Engineer: An aspartate sits on one of the helices of this site, with the nanobody's CDR2 gathered around it. The target is a DUF4168 domain-containing protein from Nannocystis, possibly just one domain of it.

Target sequence: MFLALVVACGGSGGKVDQAVAIAKELREKPDEAEKILGAHQMTAEQWETLMYEIADDPAMAEQFEAGLQKK

Starting nanobody: DVQLVESGGGLVQPGGSLRLSCAASGDIFSNSIMGWYRQAPGKQRELVATIRPSGTTNYADSVKGRFTISRDNAKNTVYLQMNSLRPEDTAVYYCNAFRLRGGVLPERYWGQGTLVTVSS

Predicted starting complex, target first:
């Protein structure tokens, strides 16, 4: 099975894909932020660092935004 | 309420320059990464440039060396100086603010957009 036949880029840039999943959960249940981050083994400080890293990098920001627009 | 208001778009010939401005209302500016995105007809919106509260900047490869983002914290305004404009830079340019509410919840705010057309 060749990865070349898979058009989806969900596996590349894994930290951005994780951030997309977390951000979607946070949008659905904003009052459960600590529980959601804890389930992903992430502190609020680590999350903040990751979010600013992504937002400040053009390639990661494009991947993050595209991921949030997918189902 | 947070509002982002862009200005400075227009028609310019290839090789020309424009400067876009984005004024932010409210307390959002000082703690936000400010940025410019653009969307050409029929294309996905793409990131052009960002600037952190510290003044640190980043650019898409397609605009490096031609575009400069800057901020004036006293005026709550971010700028995009666009030089050496090309027809492929034609797009609606959107100002964007990104912050973490409560240190956790990612929030983005978008302006209404300002059209830049690069054509002879």
């Amino acid at each position: 099975m060749f990865l070349a036949l898979v058009v989806a880029c969900g596996g590349s840039g894994g930290k951005v894909d994780q951030a997309v999943a977390i951000a979607k959960e946070l949008r659905e249940k904003p009052d459960e932020a600590e529980k959601i981050l804890g389930a992903h083994q992430m502190t609020a400080e680590q999350w903040e660092t990751l979010m600013y890293e992504i937002a400040d990098d053009p390639a990661m920001a494009e991947q993050f935004e595209a991921g949030l627009q997918k189902k | 309420d947070v509002q982002l208001v862009e200005s400075g778009g227009g028609l310019v010939q290839p090789g020309g320059s424009l400067r876009l401005s984005c004024a932010a209302s409210g307390d959002i500016f000082s703690n936000s990464i400010m940025g410019w995105y653009r969307q050409a007809p029929g294309k996905q919106r793409e990131l052009v440039a960002t600037i952190r509260p510290s003044g640190t900047t980043n650019y898409a490869d397609s605009v490096k060396g031609r575009f400069t983002i800057s901020r004036d914290n006293a005026k709550n305004t971010v700028y995009l100086q666009m030089n050496s404009l090309r027809p492929e830079d034609t797009a609606v340019y959107y100002c964007n603010a990104f912050r973490l509410r409560g240190g956790v919840l990612p929030e983005r705010y978008w302006g209404q957009g300002t059209l830049v057309t690069v054509s002879s």

How do they meet?

Analyst: Every structure and binding effect here is predicted by computation rather than measured in a laboratory. Numbering runs sequentially along each chain, without an antibody scheme. The aspartate is the target's Asp56, which hydrogen-bonds with the binder's Thr50 and Asn58 and forms a salt bridge with its Arg52. CDR3 covers a largely hydrophobic surface that includes the target's Leu26, Trp47, Met51, Tyr52 and Ala55. Each step is compared with the parent, the best design so far.

Engineer: What happens with Pro53Val, Tyr59Phe, Leu100Met and Leu105Tyr together?

Analyst: Predicted affinity increases greatly, and this becomes the parent. In CDR3, Met100 keeps leucine's contacts with the target's Glu48, Met51 and Tyr52, reaches Trp47 too, and adds a backbone hydrogen bond to Tyr52. Tyr105 leaves the target's Leu26 to rest on Pro30 and hydrogen-bond to its backbone. In CDR2, position 53 has no lasting contact either way, and position 59 still only grazes the target's Pro58. The binder's framework also gains contacts, Leu47 with the target's Ala61 and Ala60 with its Pro58. This step alone cannot apportion the credit.

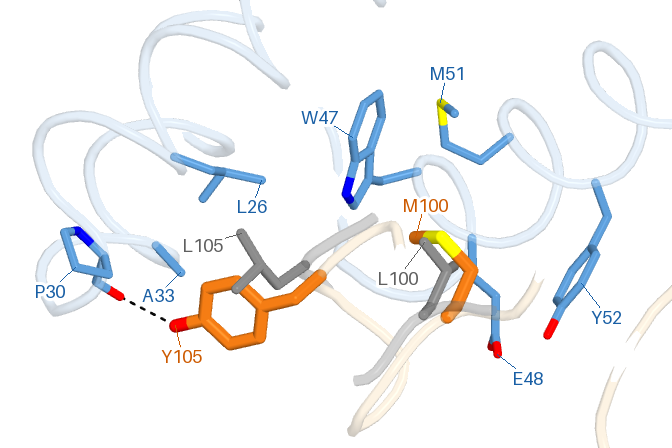
Leu100Met and Leu105Tyr, with old side chains in gray, new ones in orange, and target residues including Pro30, Trp47, Met51 and Tyr52 in blue. Only one of the repeated predictions is pictured each time, with dashes for its possible hydrogen bonds; the text goes by what most predictions agree on, which may be fewer bonds.

Engineer: What about Arg99Val, in CDR3?

Analyst: The predicted effect is strongly negative. Arg99 only brushes the target's Tyr52, yet with valine no reliable complex emerges. The contacts don't explain this; perhaps the arginine supports the loop's shape.

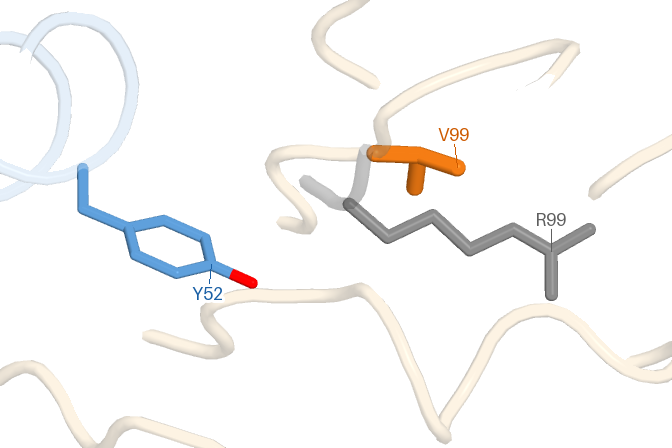
Arg99Val beside the target's Tyr52.

Engineer: And Phe98Trp, next door?

Analyst: Predicted affinity decreases sharply. Phe98 lies against the target's Met51, Tyr52 and Ala55, whereas tryptophan keeps only Ala55 and reaches Phe64. Some packing appears elsewhere, but the binder's Met100 loses the target's Trp47 and the recent framework contacts disappear. The larger ring seems to fit poorly and shift its surroundings.

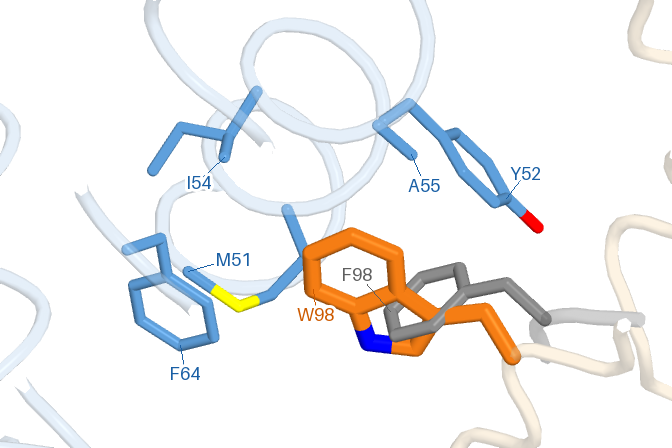
Phe98Trp among the target's Met51, Tyr52, Ala55 and Phe64.

Engineer: How do Phe98Ile, Gly103Thr, Pro106Leu and Arg108Ser fare as a set?

Analyst: Their predicted effect is heavily negative, and the binder has no dependable placement. These CDR3 substitutions remove the Phe98 ring, the proline lying on the target's Trp47 and Met51, and the arginine paired with its Glu65. They also add a side chain where glycine skims the target's Ala44, Trp47 and Glu48. No single one can be blamed.

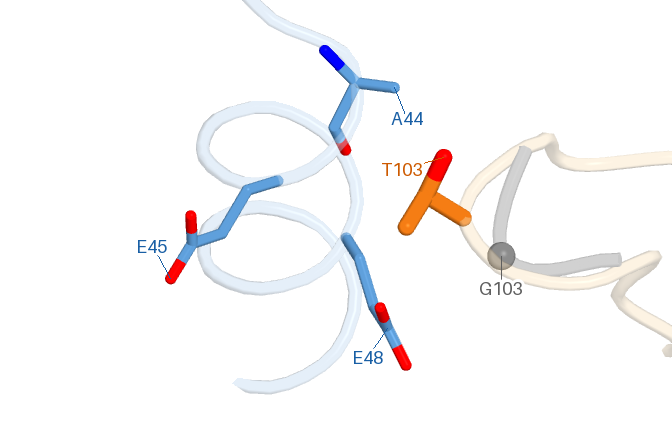
Gly103Thr near the target's Ala44, Glu45 and Glu48.

Engineer: What does Thr50Ala do in CDR2?

Analyst: It brings a large decrease in predicted affinity, with no convincing bound arrangement. Threonine's hydroxyl hydrogen-bonds to the target's Asp56, and alanine has none to offer. A carboxylate at an interface generally needs polar partners to replace the water it sheds, which may explain the cost.

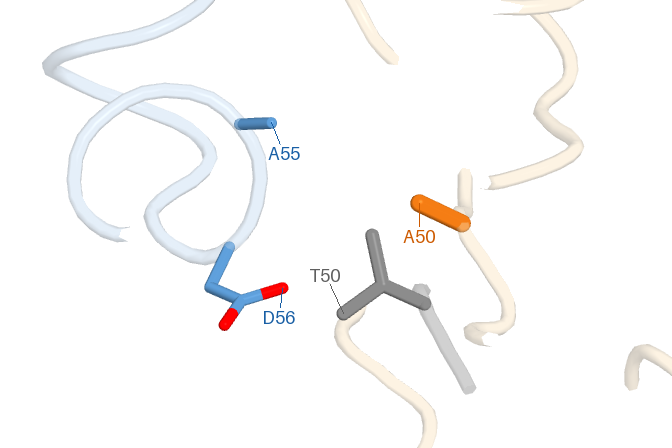
Thr50Ala next to the target's Ala55 and Asp56.

Engineer: What comes of Tyr105Trp?

Analyst: Predicted affinity is essentially unchanged, so the parent keeps tyrosine. Tryptophan gives up the packing and backbone hydrogen bond at the target's Pro30 and lies against its Ala33 instead. Either the new contact compensates, or that hydrogen bond contributes little.

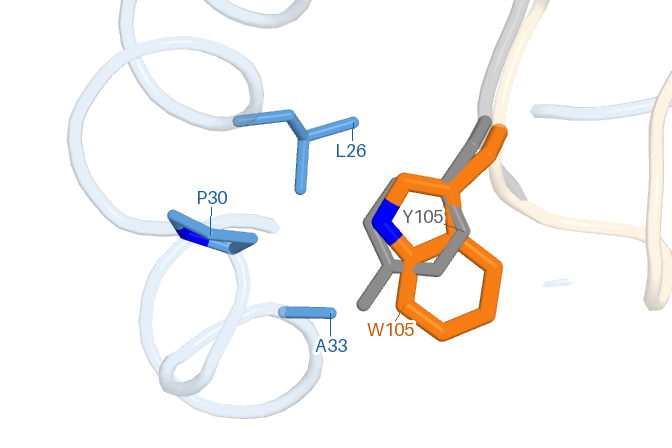
Tyr105Trp with the target's Leu26, Pro30 and Ala33.

Engineer: And Gly103His?

Analyst: The predicted effect is positive, and the variant becomes the parent. Where glycine hardly reaches the target, histidine packs against its Glu48 and hydrogen-bonds to it. An imidazole can donate a hydrogen bond to a carboxylate, so the gain plausibly comes from engaging an acidic residue that glycine cannot.

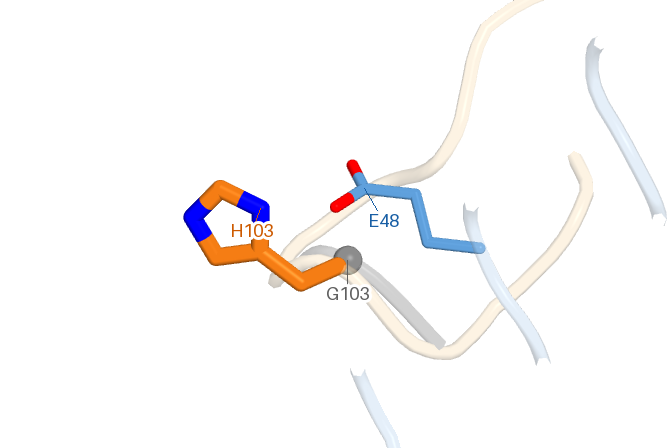
Gly103His beside the target's Glu48.

Engineer: What if Phe59Tyr restores the original residue there?

Analyst: The predicted effect is neutral, and Phe59 stays. Both rings make only glancing contact with the target's Pro58, so the hydroxyl seems to matter little. Tyr59Phe probably contributes little to the first step's gain.

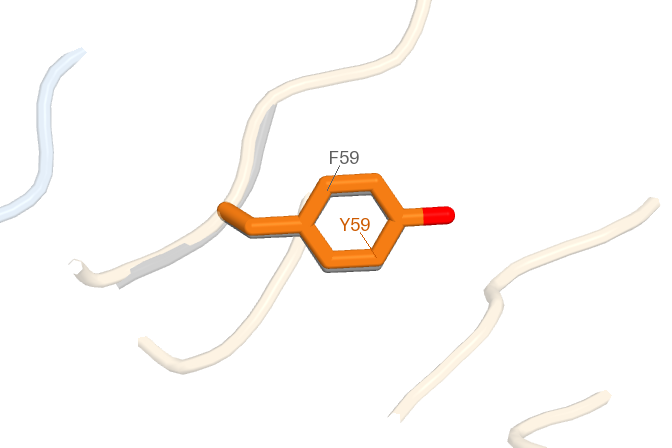
Phe59Tyr, with no target residue near enough to be drawn.

Engineer: How does Phe98Leu compare with the parent?

Analyst: Predicted affinity decreases steeply, and no trustworthy complex forms. Leucine is hydrophobic, but it lacks the flat ring that spans the target's Met51, Tyr52 and Ala55. Since tryptophan also loses ground, this spot appears to select for size and shape as well as hydrophobicity.

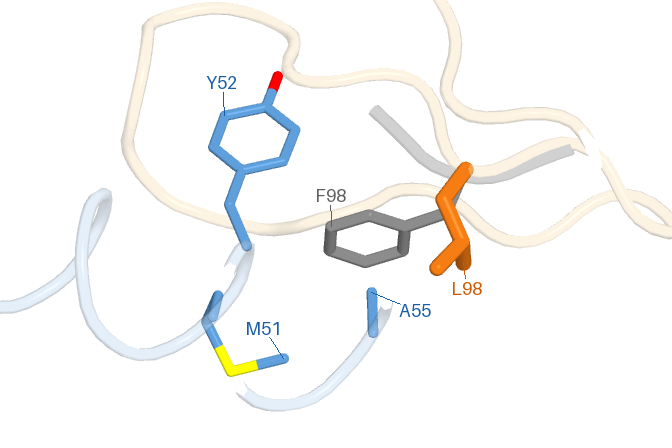
Phe98Leu laid onto the parent's pose, with the target's Met51, Tyr52 and Ala55.

Engineer: What about the reversion Met100Leu?

Analyst: Its predicted effect is large and negative. Leucine still touches the target's Glu48, Met51 and Tyr52, but the Trp47 contact and the backbone hydrogen bond to Tyr52 are gone. Methionine's longer, unbranched chain probably reaches farther while letting the backbone settle. This isolates one substitution from the first step and suggests that Met100 supplies an important part of that gain.

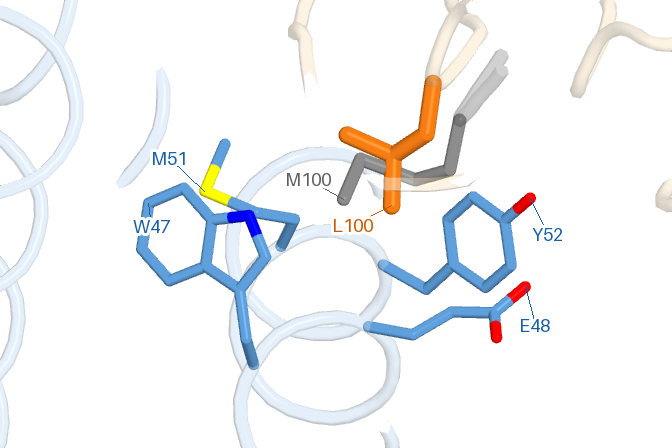
Met100Leu among the target's Trp47, Glu48, Met51 and Tyr52.

Engineer: And Asn58Phe, in CDR2?

Analyst: A large decrease in predicted affinity follows. Asparagine hydrogen-bonds to the backbone of the target's Asp56, while phenylalanine can only lean on Asp56 and Pro58. Framework contacts go too: the binder's Arg45 loses a salt bridge to the target's Glu65, and its Leu47 and Ala60 lose the target's Ala61 and Pro58. The bulky ring may hold that face of the nanobody away.

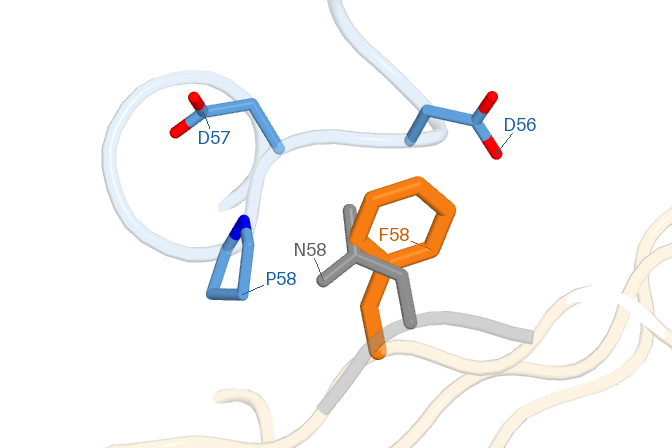
Asn58Phe by the target's Asp56, Asp57 and Pro58.

Engineer: What is the outcome of Asn58Asp, Phe59Tyr, Tyr105Ser and Pro106Thr together?

Analyst: The predicted effect is negative, and the binder sits differently. Its Asp58, Tyr59 and Ser105 make no persistent contact, so the hydrogen bonds to the backbones of the target's Asp56 and Pro30 are lost. Thr106 keeps proline's contact with the target's Met51 but not Trp47. Aspartate lacks asparagine's donor group and brings negative charge toward an acidic patch, a plausible cost that this combination cannot isolate.

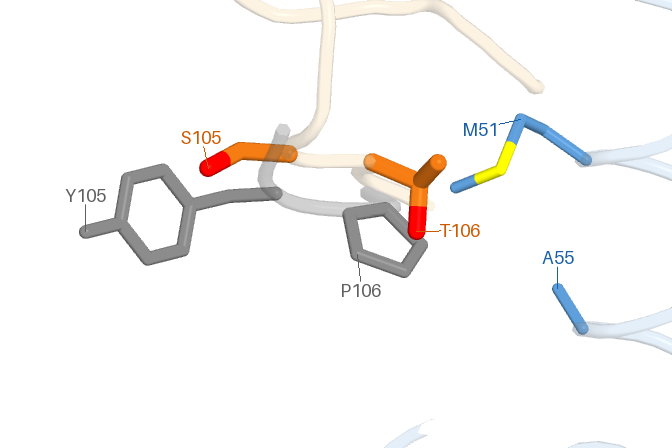
Pro106Thr and Tyr105Ser, with the old binder laid onto the new pose and the target's Met51 and Ala55 drawn.

Engineer: What does Arg108Trp do in CDR3?

Analyst: Predicted affinity increases, making this the parent. Arginine's salt bridge to the target's Glu65 gives way to packing against its Met51 and Phe64. Covering those nonpolar side chains with a broad ring is apparently worth more than the ion pair, which has to compete with water.

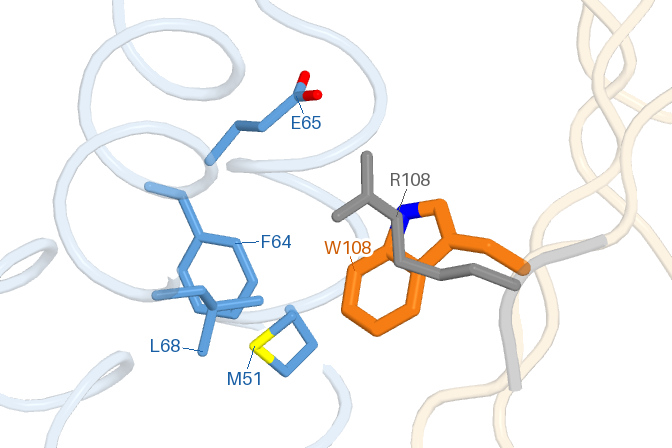
Arg108Trp near the target's Met51, Phe64, Glu65 and Leu68.

Engineer: And Thr50Tyr?

Analyst: The predicted effect is strongly negative. Like threonine, tyrosine touches and hydrogen-bonds to the target's Asp56. However, the binder's Ile33 loses its contact with that aspartate, its Asn58 loses the bond to the aspartate's backbone, and its Leu47 leaves the target's Ala61. Taken with the alanine result, this suggests the position needs a hydroxyl on a compact side chain.

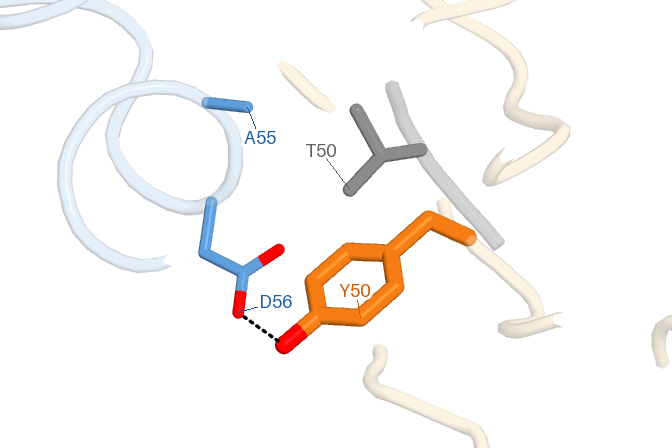
Thr50Tyr alongside the target's Ala55 and Asp56.

Engineer: How does Phe98Asp fare?

Analyst: Predicted affinity decreases greatly, leaving no credible docked arrangement. A small charged group replaces the ring against the target's Met51, Tyr52 and Ala55. It probably both underfills the space and is costly to bury, consistent with a close fit for phenylalanine.

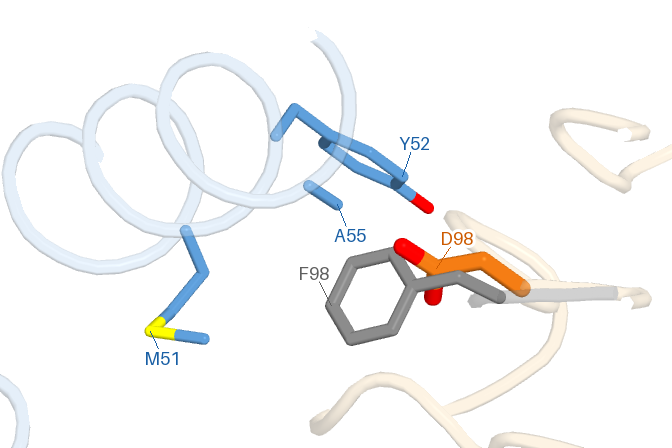
Phe98Asp superimposed on the parent's pose, with the target's Met51, Tyr52 and Ala55.

Engineer: What about Ile33Leu, in CDR1?

Analyst: Predicted affinity holds about level, so Ile33 remains. Leucine retains the contacts with the target's Tyr52 and Asp56 and adds Ala55, while the binder's Arg52 stops packing against Asp56. These similarly sized side chains seem to serve equally well.

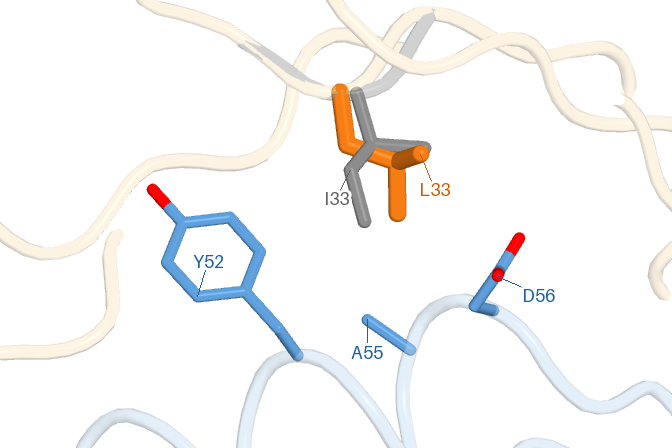
Ile33Leu next to the target's Tyr52, Ala55 and Asp56.

Engineer: And Ile33Val, Arg52Val, Tyr105Glu and Trp108Gly in combination?

Analyst: The predicted effect is severely negative, with no well-defined complex. Arg52Val removes the salt bridge to the target's Asp56 and the hydrogen bond to its Tyr52 backbone. The others shorten the side chain on the target's Tyr52, replace the ring at its Pro30 with a charge, and remove the ring covering its Met51 and Phe64. Their separate costs remain unknown.

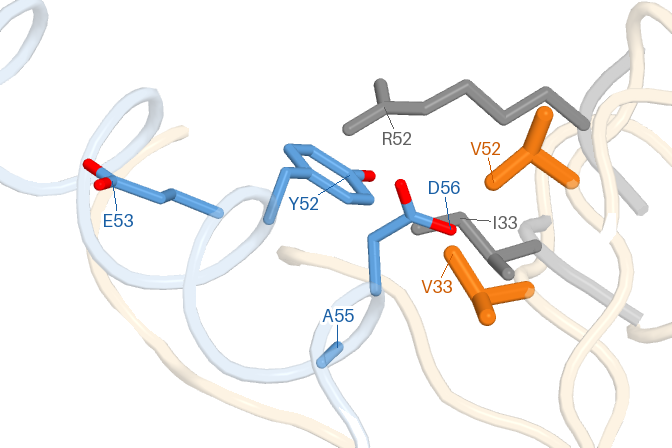
Ile33Val and Arg52Val with the target's Tyr52, Glu53, Ala55 and Asp56.

Engineer: Which design comes out best overall?

Analyst: The one carrying Pro53Val, Tyr59Phe, Leu100Met, Gly103His, Leu105Tyr and Arg108Trp. Its predicted affinity is far above the starting design's, and its interface is modelled with confidence.

Final nanobody: DVQLVESGGGLVQPGGSLRLSCAASGDIFSNSIMGWYRQAPGKQRELVATIRVSGTTNFADSVKGRFTISRDNAKNTVYLQMNSLRPEDTAVYYCNAFRMRGHVYPEWYWGQGTLVTVSS

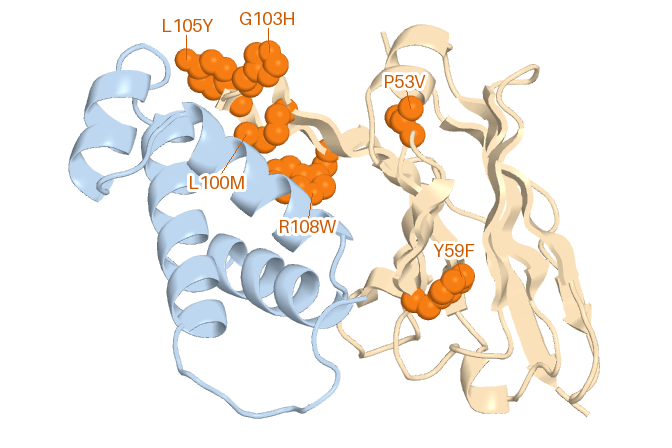
The whole final complex, with the target pale blue, the binder pale orange, and side chains that differ from the start as orange spheres.

Engineer: So what does this target want from a binder?

Analyst: The predictions favor polar partners around its Asp56 and closely fitted hydrophobic side chains around its Met51 and Tyr52. In CDR2, that means a compact hydroxyl at Thr50 and an amide at Asn58, with Arg52 supplying a salt bridge, though that arginine is never changed alone. In CDR3, they favor phenylalanine at 98, methionine over leucine at 100, histidine at 103 for the target's Glu48, and tryptophan at 108 for its Met51 and Phe64. Arg99 is worth keeping despite its slight contact.

The binder's positions 33, 59 and 105 tolerate the similar side chains tried singly. The predictions argue against bulky rings at 50 or 58, losing the hydroxyl at 50, and putting a larger, aliphatic or charged side chain at 98.